An arginine in a glycine-rich loop is the most distinctive residue of this site, which also spans neighbouring helices. The target is an Rrf2 family transcriptional regulator from Rhodobacterales, and the binder is an 84-residue minibinder. All structures and outcomes here are computed rather than measured, so read each effect on binding as a prediction.

Target sequence: MQLSKFTDYGLRVLMHLVAVSPDKVSVNRISEVFDISEHHVAKVASQLVKGGFVSSGRGRAGGLTLAQDPKLISIGAVVRHLSGDVPVAECFNTAGCDCRVFEQCGLRGPLYEAQKAFFAVLDKYTLETVVKERSLLRELLEPNCS

Starting binder: GVYVMTIEEVIAEADEIMQGEMDERSVYLDRMKAYIWKDDDGDGVIIYMTAPDEDYEDGPYFIESYDNLEEVREFLEEAYEEVN

Structure prediction before any mutation:
């Protein structure tokens, strides 16, 4: 199983931001560091802003920063937000679901349990806990920069 | 080469995206680069704008959502004045 590229990019954006916190970093700079198109970085950054994980500043002094303390940024919450609000078993969450027609579908329960277990594991981690060496990460991402 | 749009042309592009006639656009407004795409959470657009000129150190920067063309115009006029 593999995370979507969109979710992977969002986690990379957050890793970059925690490494340079409280300094700002531009979409262009993140694009250069990770070799991801500016277009894709901008799109994922906009979703991180909407989720309340990132702030985007305006003007010449603009850039991206973390909107929350890294101790409060749940990895499970980030992945849940970036993967969309579509549960594995759509039939359980929509008013127009034909659950009775699909009563013979034995996969919905196990897939729901698997999805819950996946996020239950990620919910044990925060951005703080997954970045073990901020200063080393900063040197790798922004050598000789301030 | 690169096509440089006027503010009115960029507003027209934002309108087309808001109406669903296209999904996204990459444009130049004078000396600035902009990516504009449909805001999936509503009827508006999201604009990422930055300066393309390396001498404009890190440049103006922002990513914001706009719900209507009046907000887009106000933003573009402010950004244009900031560059020029």
């Amino acid at each position: 199983m593999q995370l979507s590229k969109f979710t992977d990019y969002g986690l990379r954006v957050l890793m970059h931001l925690v490494a340079v916190s409280p300094d700002k970093v531009s979409v262009n700079r993140i694009s250069e560091v990770f070799d991801i198109s500016e277009h894709h970085v901008a799109k994922v950054a906009s979703q991180l802003v909407k989720g309340g994980f990132v702030s985007s500043g305006r003007g010449r002094a603009g850039g991206l920063t973390l909107a929350q303390d890294p101790k409060l940024i749940s990895i499970g919450a980030v992945v849940r937000h970036l993967s969309g609000d579509v549960p594995v078993a759509e039939c359980f969450n929509t008013a127009g679901c034909d659950c009775r027609v699909f009563e013979q579908c034995g996969l919905r329960g196990p897939l729901y349990e698997a999805q819950k277990a996946f996020f239950a594991v990620l919910d044990k981690y925060t951005l703080e806990t997954v970045v073990k060496e901020r200063s080393l990460l900063r040197e790798l991402l922004e050598p000789n920069c301030s | 080469g690169v096509y440089v749009m006027t503010i009115e042309e960029v507003i027209a592009e934002a309108d087309e995206i808001m109406q669903g006639e296209m999904d996204e656009r990459s444009v130049y407004l004078d000396r600035m680069k902009a990516y504009i795409w449909k805001d999936d959470d509503g009827d508006g657009v999201i604009i990422y704008m930055t300066a393309p000129d390396e001498d404009y150190e890190d440049g103006p920067y922002f990513i914001e959502s706009y719900d209507n063309l009046e907000e887009v115009r106000e933003f573009l006029e402010e950004a244009y004045e900031e560059v020029n």

Each round mutates the current lead, the best design so far, and is compared with it.

Round 1. Binder Y35, on strand 3, rests against target H39. Would the Y35F variant be expected to lose grip on the target?

Prediction: No, its modelled grip tightens greatly, and Y35F is carried forward. F35 touches target H39 and K43, while binder S26 and Y48 gain hydrogen bonds to target H39 and E38, respectively. Removing the hydroxyl probably lets the sheet settle more snugly against this helix.

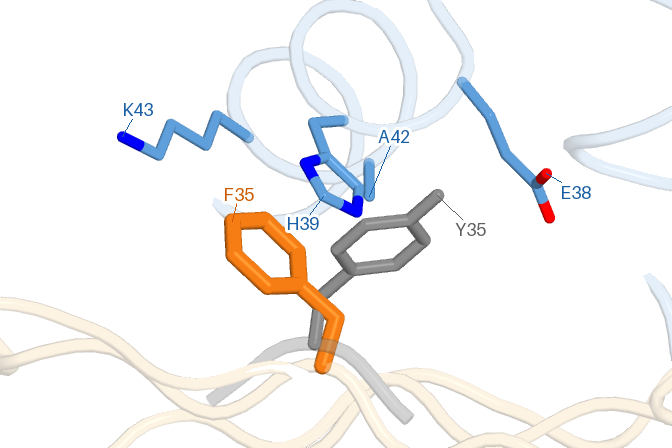
Y35F, with the old side chain gray, the new one orange, and target E38, H39, A42 and K43 blue. Only one of the repeated predictions is pictured each time, with dashes for its possible hydrogen bonds; the text counts only contacts that most of the models share.

Round 2. On strand 4, binder I46 touches target S46, and binder Y48 lies against target V27, E38 and A42, hydrogen-bonding to E38. Does I46T+Y48A sacrifice predicted binding strength?

Prediction: Yes, a great deal of it. The binder can no longer be placed reliably, so its new contacts are unknown. Shrinking both side chains plausibly hollows out the interface, though their effects cannot be separated.

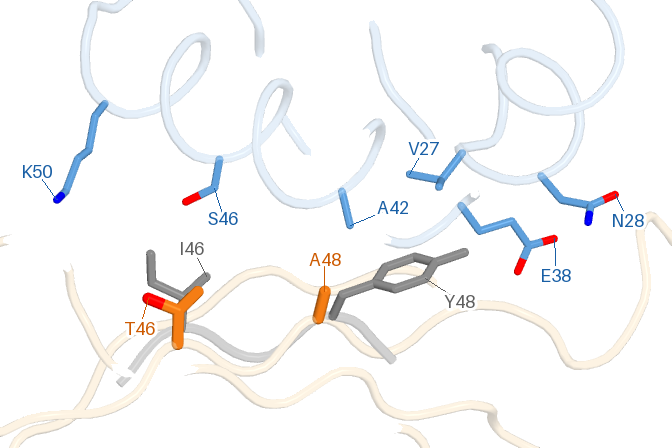
I46T+Y48A with target V27, E38, A42 and S46.

Round 3. Binder W37, on strand 3, contacts target A42, K43 and S46, while binder loop residue P60 grazes target G59 and G62. What's the verdict on W37F+P60Y?

Prediction: Unfavourable, with far weaker computed binding. F37 keeps target A42 and K43, and Y60 meets target G59, but the hydrogen bonds gained in round 1 disappear. The smaller ring may fit less well, or the loop may need proline's stiffness.

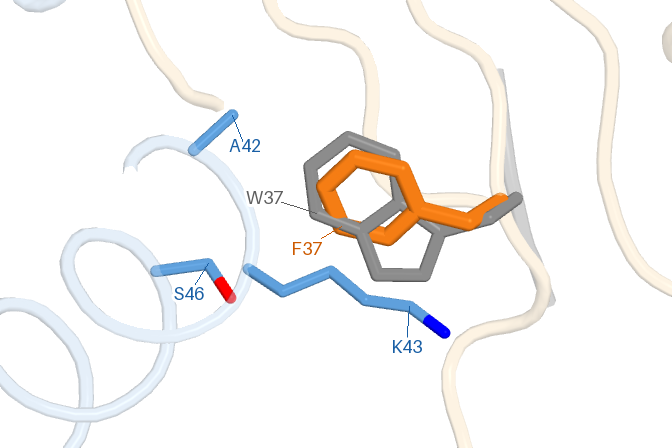
W37F with target A42, K43 and S46.

Round 4. Binder E24 on strand 2 and K33 on strand 3 form salt bridges with target K43 and E38, respectively. Is E24Q+K33Q a gain-of-affinity change in the model?

Prediction: No, it reduces predicted affinity. Q24 hydrogen-bonds to target K43, and Q33 has no lasting contact. Losing the charge opposite K43 may be the cost, though that mutation is not tested alone.

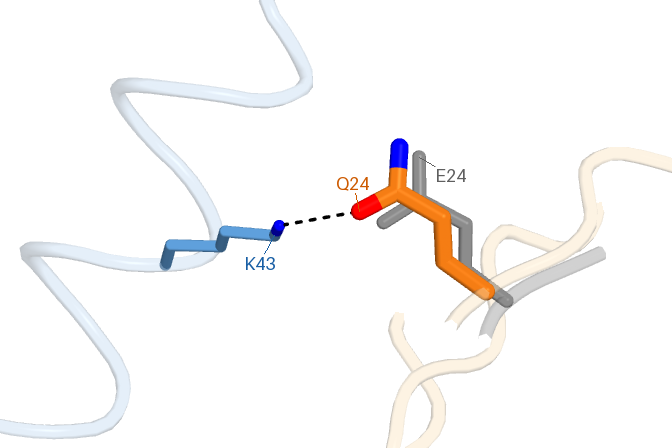
E24Q beside target K43.

Round 5. Binder loop residue D41 forms a salt bridge with target K50, and binder Y61, on strand 5, skims target G57, R58, G59 and G62. Could D41F+Y61F boost modelled binding?

Prediction: No, it likely reduces binding sharply, and no dependable bound arrangement emerges. A hydrophobic ring may be a poor replacement for an acid facing lysine, but either mutation could be responsible.

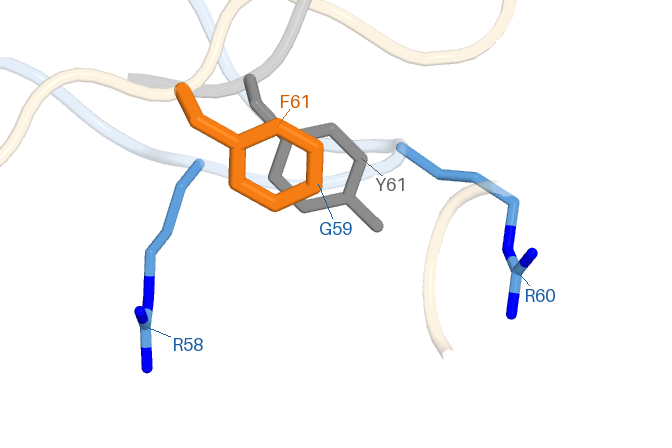
Y61F with target R58, G59 and R60.

Round 6. In the binder's loops, D39 pairs with the charge of target K50, and D58 only brushes target R60. Would D39A+D58E be expected to loosen the binder's grip?

Prediction: Yes, its computed grip loosens. A39 has no stable partner, and E58 makes only glancing contact with target S26, R60 and G62. The salt bridge is gone, but altered loop shape could equally explain the decline.

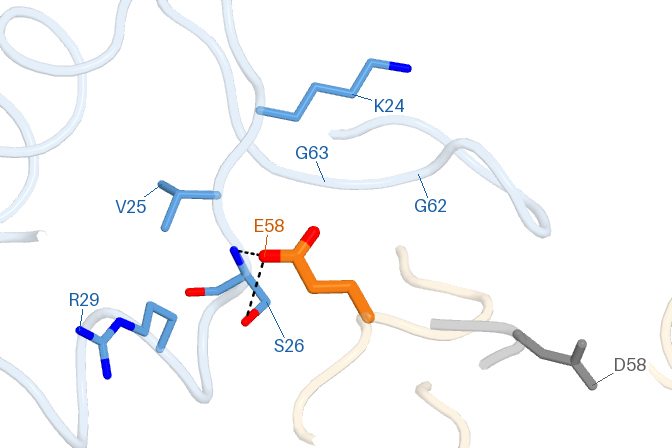
D58E near target S26, R29, G62 and G63, with the old binder laid onto the new pose.

Round 7. Binder D39 still bridges to target K50 in the current lead. Does D39E sacrifice predicted strength?

Prediction: Yes, modelled strength falls. E39 keeps the bridge, and binder Y66 gains a hydrogen bond to target R58, so the contacts do not explain the result. Preserving a charge does not guarantee an equivalent design.

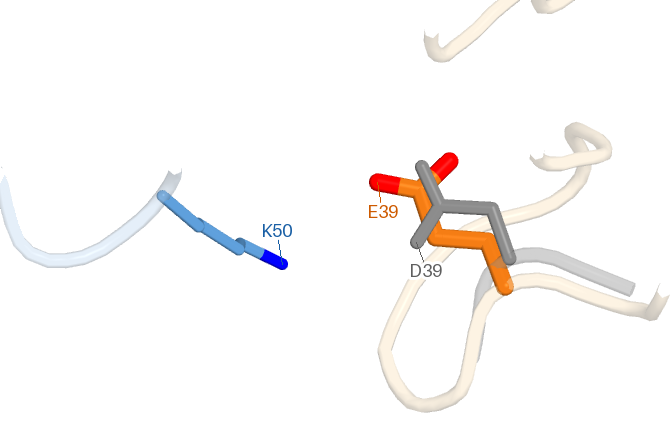
D39E beside target K50.

Round 8. On strand 5, binder Y61 lightly touches the target's glycine-rich loop, and binder I63 sits against target S46. What's the verdict on Y61Q+I63L?

Prediction: Favourable, as computed binding improves, and both mutations join the current lead. Q61 hydrogen-bonds to the backbone of target V27, nestles against V27 and G62, and makes a backbone-to-backbone hydrogen bond with G59. L63 reaches target A45 as well as S46. Glutamine may suit the exposed backbone better than a bulky ring, and leucine may fit the helix better, but neither is tested alone.

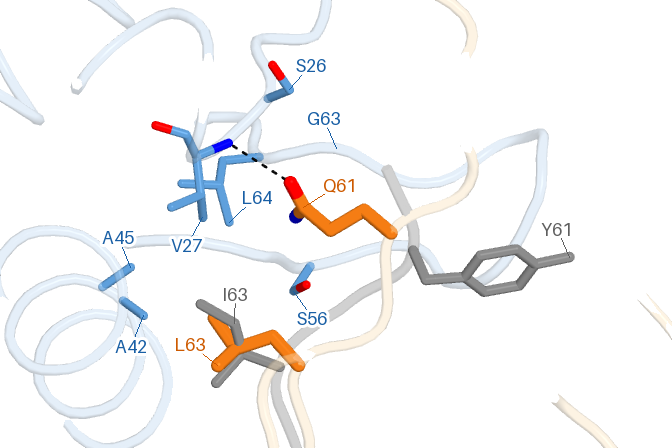
Y61Q+I63L with target S26, V27, A42, A45 and S56.

Round 9. Binder E16, on helix 1, has no regular contact with the target, while binder F62, on strand 5, lies over target R58 and G59. Is E16R+F62W expected to gain affinity?

Prediction: Yes, predicted affinity improves, and both are kept. R16 also lacks a partner, and W62 covers the same target residues. Its broader ring may cover the arginine and glycine more fully, although the charge reversal at binder position 16 could contribute.

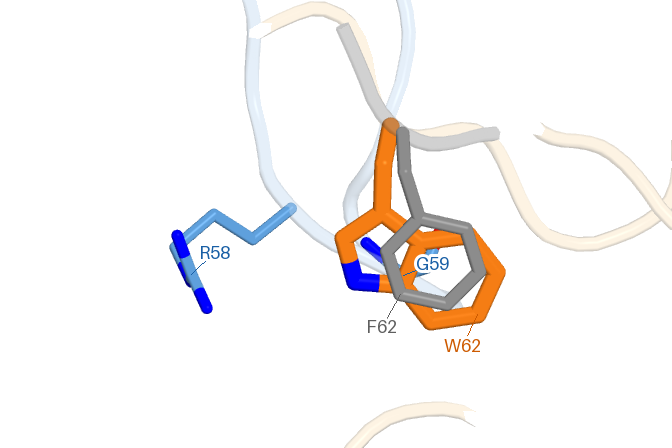
F62W with target R58 and G59.

Round 10. Binder K33 and D39 make salt bridges to target E38 and K50, respectively. Could K33E+D39Q boost computed binding?

Prediction: No, binding likely stays about level, and the current lead stands. Both bridges vanish, while binder D40 gains a hydrogen bond to target Q47. That bond may compensate, or these bridges may add little, as is common for charge pairs exposed to water.

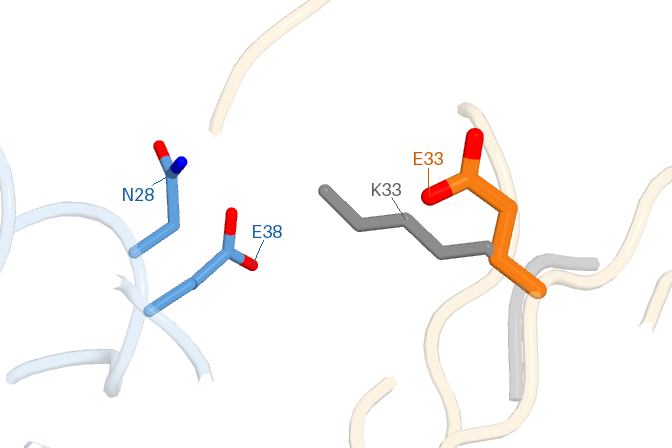
K33E with target N28 and E38.

Round 11. Binder W37 leans on target A42 and K43, and binder Q61 engages target V27, G59 and G62. Would a W37L+Q61N variant lose grip in the model?

Prediction: Yes, its predicted grip loosens greatly, and the binder shifts position. L37 touches target H39 and K43, while N61 meets target S26 and bonds backbone to backbone with G63. Binder E24 loses its salt bridge and Y48 its hydrogen bond. The smaller side chains probably cannot hold the earlier alignment.

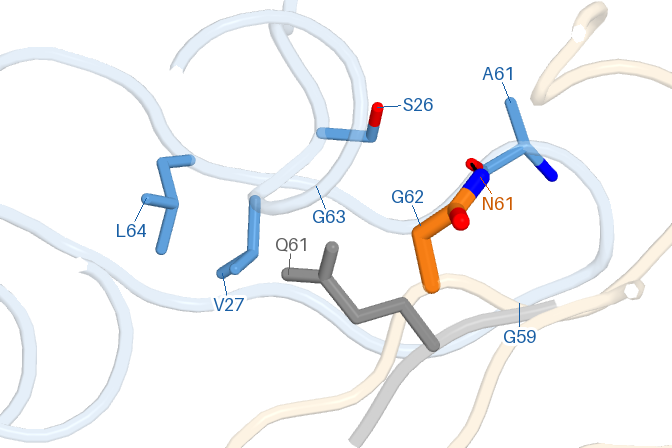
Q61N with target S26, V27, G59, G62 and G63.

Round 12. Binder F35 presses against target H39 and K43, and binder D58 now touches and hydrogen-bonds to target S26. Does F35S+D58L sacrifice modelled strength?

Prediction: Yes, computed strength drops. S35 scarcely reaches target H39, and L58 only grazes target S26. The binder's own S26 also loses its bond to target H39. Lost aromatic packing and lost hydrogen bonding are both plausible causes.

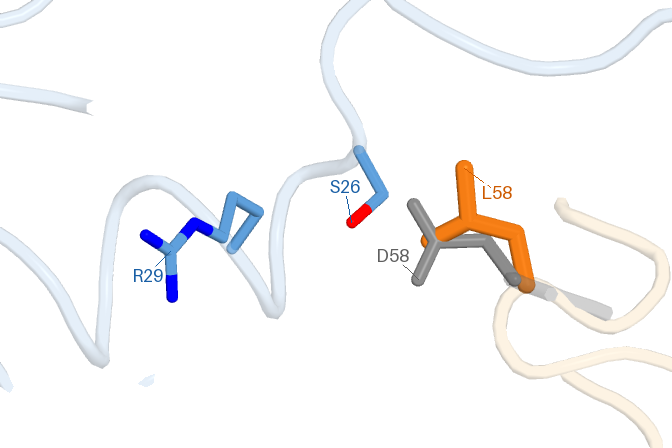
D58L with target S26 and R29.

Round 13. Binder S26, on strand 2, hydrogen-bonds to target H39, and binder K33 pairs with target E38. What's the verdict on S26N+K33G?

Prediction: Neutral. Modelled binding is essentially unchanged, and neither mutation is kept. N26 preserves the hydrogen bond, while G33 makes no lasting contact, again suggesting that the lysine's salt bridge is dispensable.

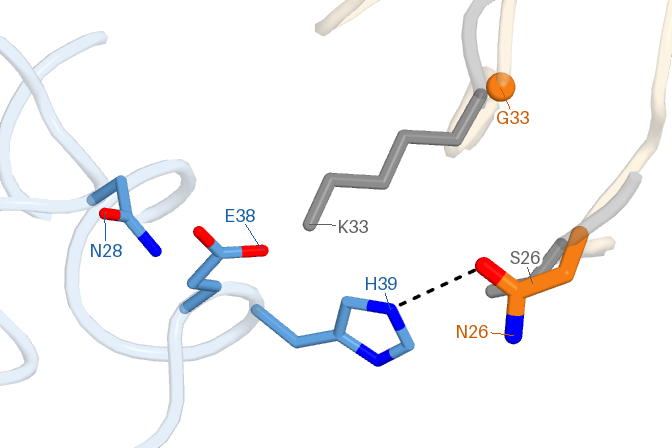
S26N+K33G with target N28, E38 and H39.

Round 14. Binder S26 remains hydrogen-bonded to target H39. Is S26D predicted to be a gain-of-affinity substitution?

Prediction: No, expected affinity is about the same, so serine stays. D26 keeps the bond, binder Q61 picks up contact with target S26, and binder K33 loses its bridge. Target H39 seems to accept several small polar partners.

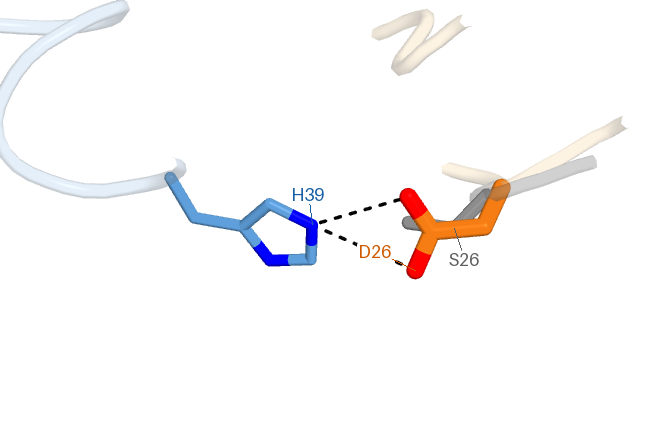
S26D beside target H39.

Round 15. Binder E78, on helix 2, forms a salt bridge with target R58. Could E78R boost predicted binding?

Prediction: No, binding likely stays roughly level, and the current lead is retained. R78 finds no steady partner. Binder E64 loses its packing against target R58 but keeps its salt bridge there, which may make E78 redundant.

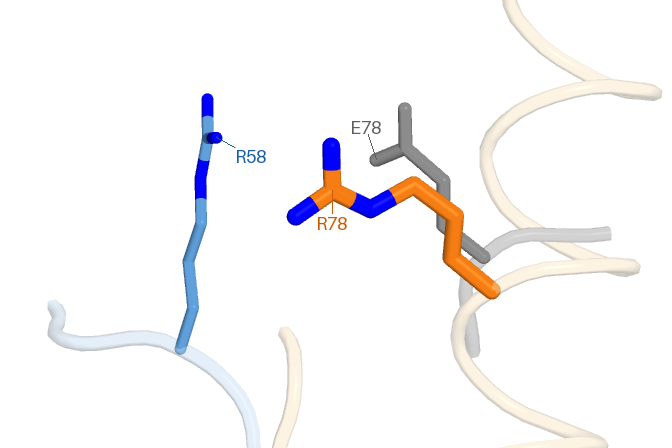
E78R beside target R58.

Round 16. Binder D39 pairs with target K50, while binder Y48 covers target V27, E38 and A42 and hydrogen-bonds to E38. Would D39K+Y48V be expected to lose grip?

Prediction: Yes, its modelled grip is far looser. K39 has no stable contact, and V48 reaches only target A42. Since round 10 tolerates losing the D39 bridge, the missing tyrosine is the likelier cause, although a lysine near target K50 may add repulsion.

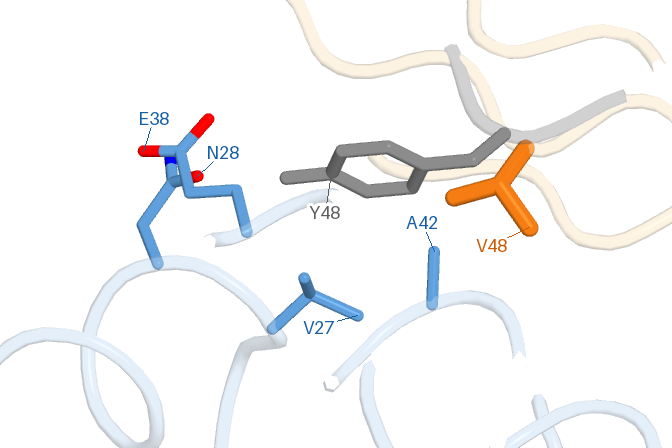
Y48V with target V27, N28, E38 and A42.

Round 17. On strand 5, binder L63 fits against target A45 and S46, and binder E64 lies along target R58 in a salt bridge. Does L63Y+E64Y sacrifice computed strength?

Prediction: Yes, predicted strength falls steeply. Y63 touches target A42, A45, S46, S56 and L64, and Y64 rests on and hydrogen-bonds to target R58. Broader contact need not mean a better fit: crowding at binder position 63 or the lost charge at 64 may outweigh it.

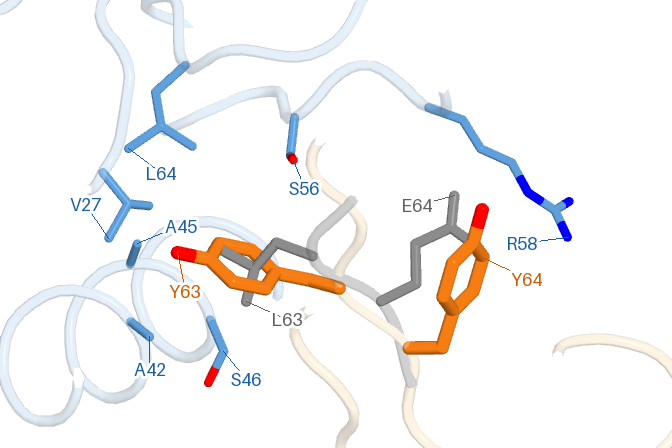
L63Y+E64Y with target A42, A45, S46, S56, R58 and L64.

The best design overall comes from round 9 and carries E16R+Y35F+Y61Q+F62W+I63L. It is predicted to bind far better than the starting binder, with a confidently modelled interface.

Final binder: GVYVMTIEEVIAEADRIMQGEMDERSVYLDRMKAFIWKDDDGDGVIIYMTAPDEDYEDGPQWLESYDNLEEVREFLEEAYEEVN

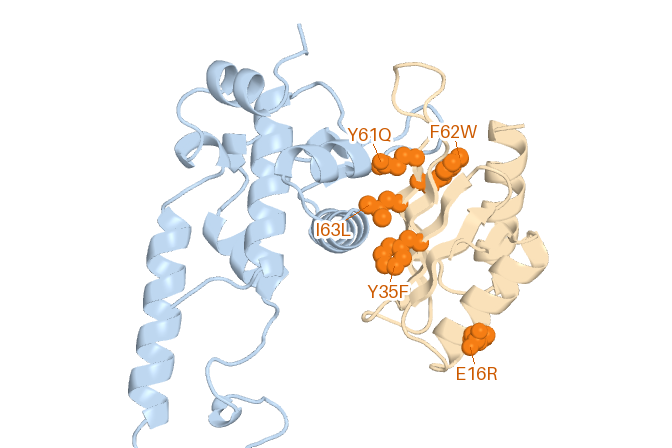
The whole final complex, with the target pale blue, the binder pale orange, and side chains that differ from the start as orange spheres.

What does this target want from a binder? The predictions favour an aromatic sheet face against the target helix bearing E38, H39, A42 and K43. Binder F35 has the clearest support, since its mutation is tested alone. Binder W37 and Y48 also appear to carry the interface, as every paired change that shrinks either fares far worse.

Along binder strand 5, the predictions favour glutamine at 61 to bond with target backbone, tryptophan at 62 over target R58 and G59, leucine at 63 against target A45 and S46, and glutamate at 64 facing target R58. These preferences all come from paired mutations, as does the case for acids at binder 24, 41 and 58. Binder position 26 accepts serine, asparagine or aspartate, and the salt bridges from binder K33 and E78 look optional.

The predictions argue against a tyrosine at binder 35, smaller side chains in the aromatic face, lengthening binder D39 to glutamate, and placing tyrosines at both 63 and 64.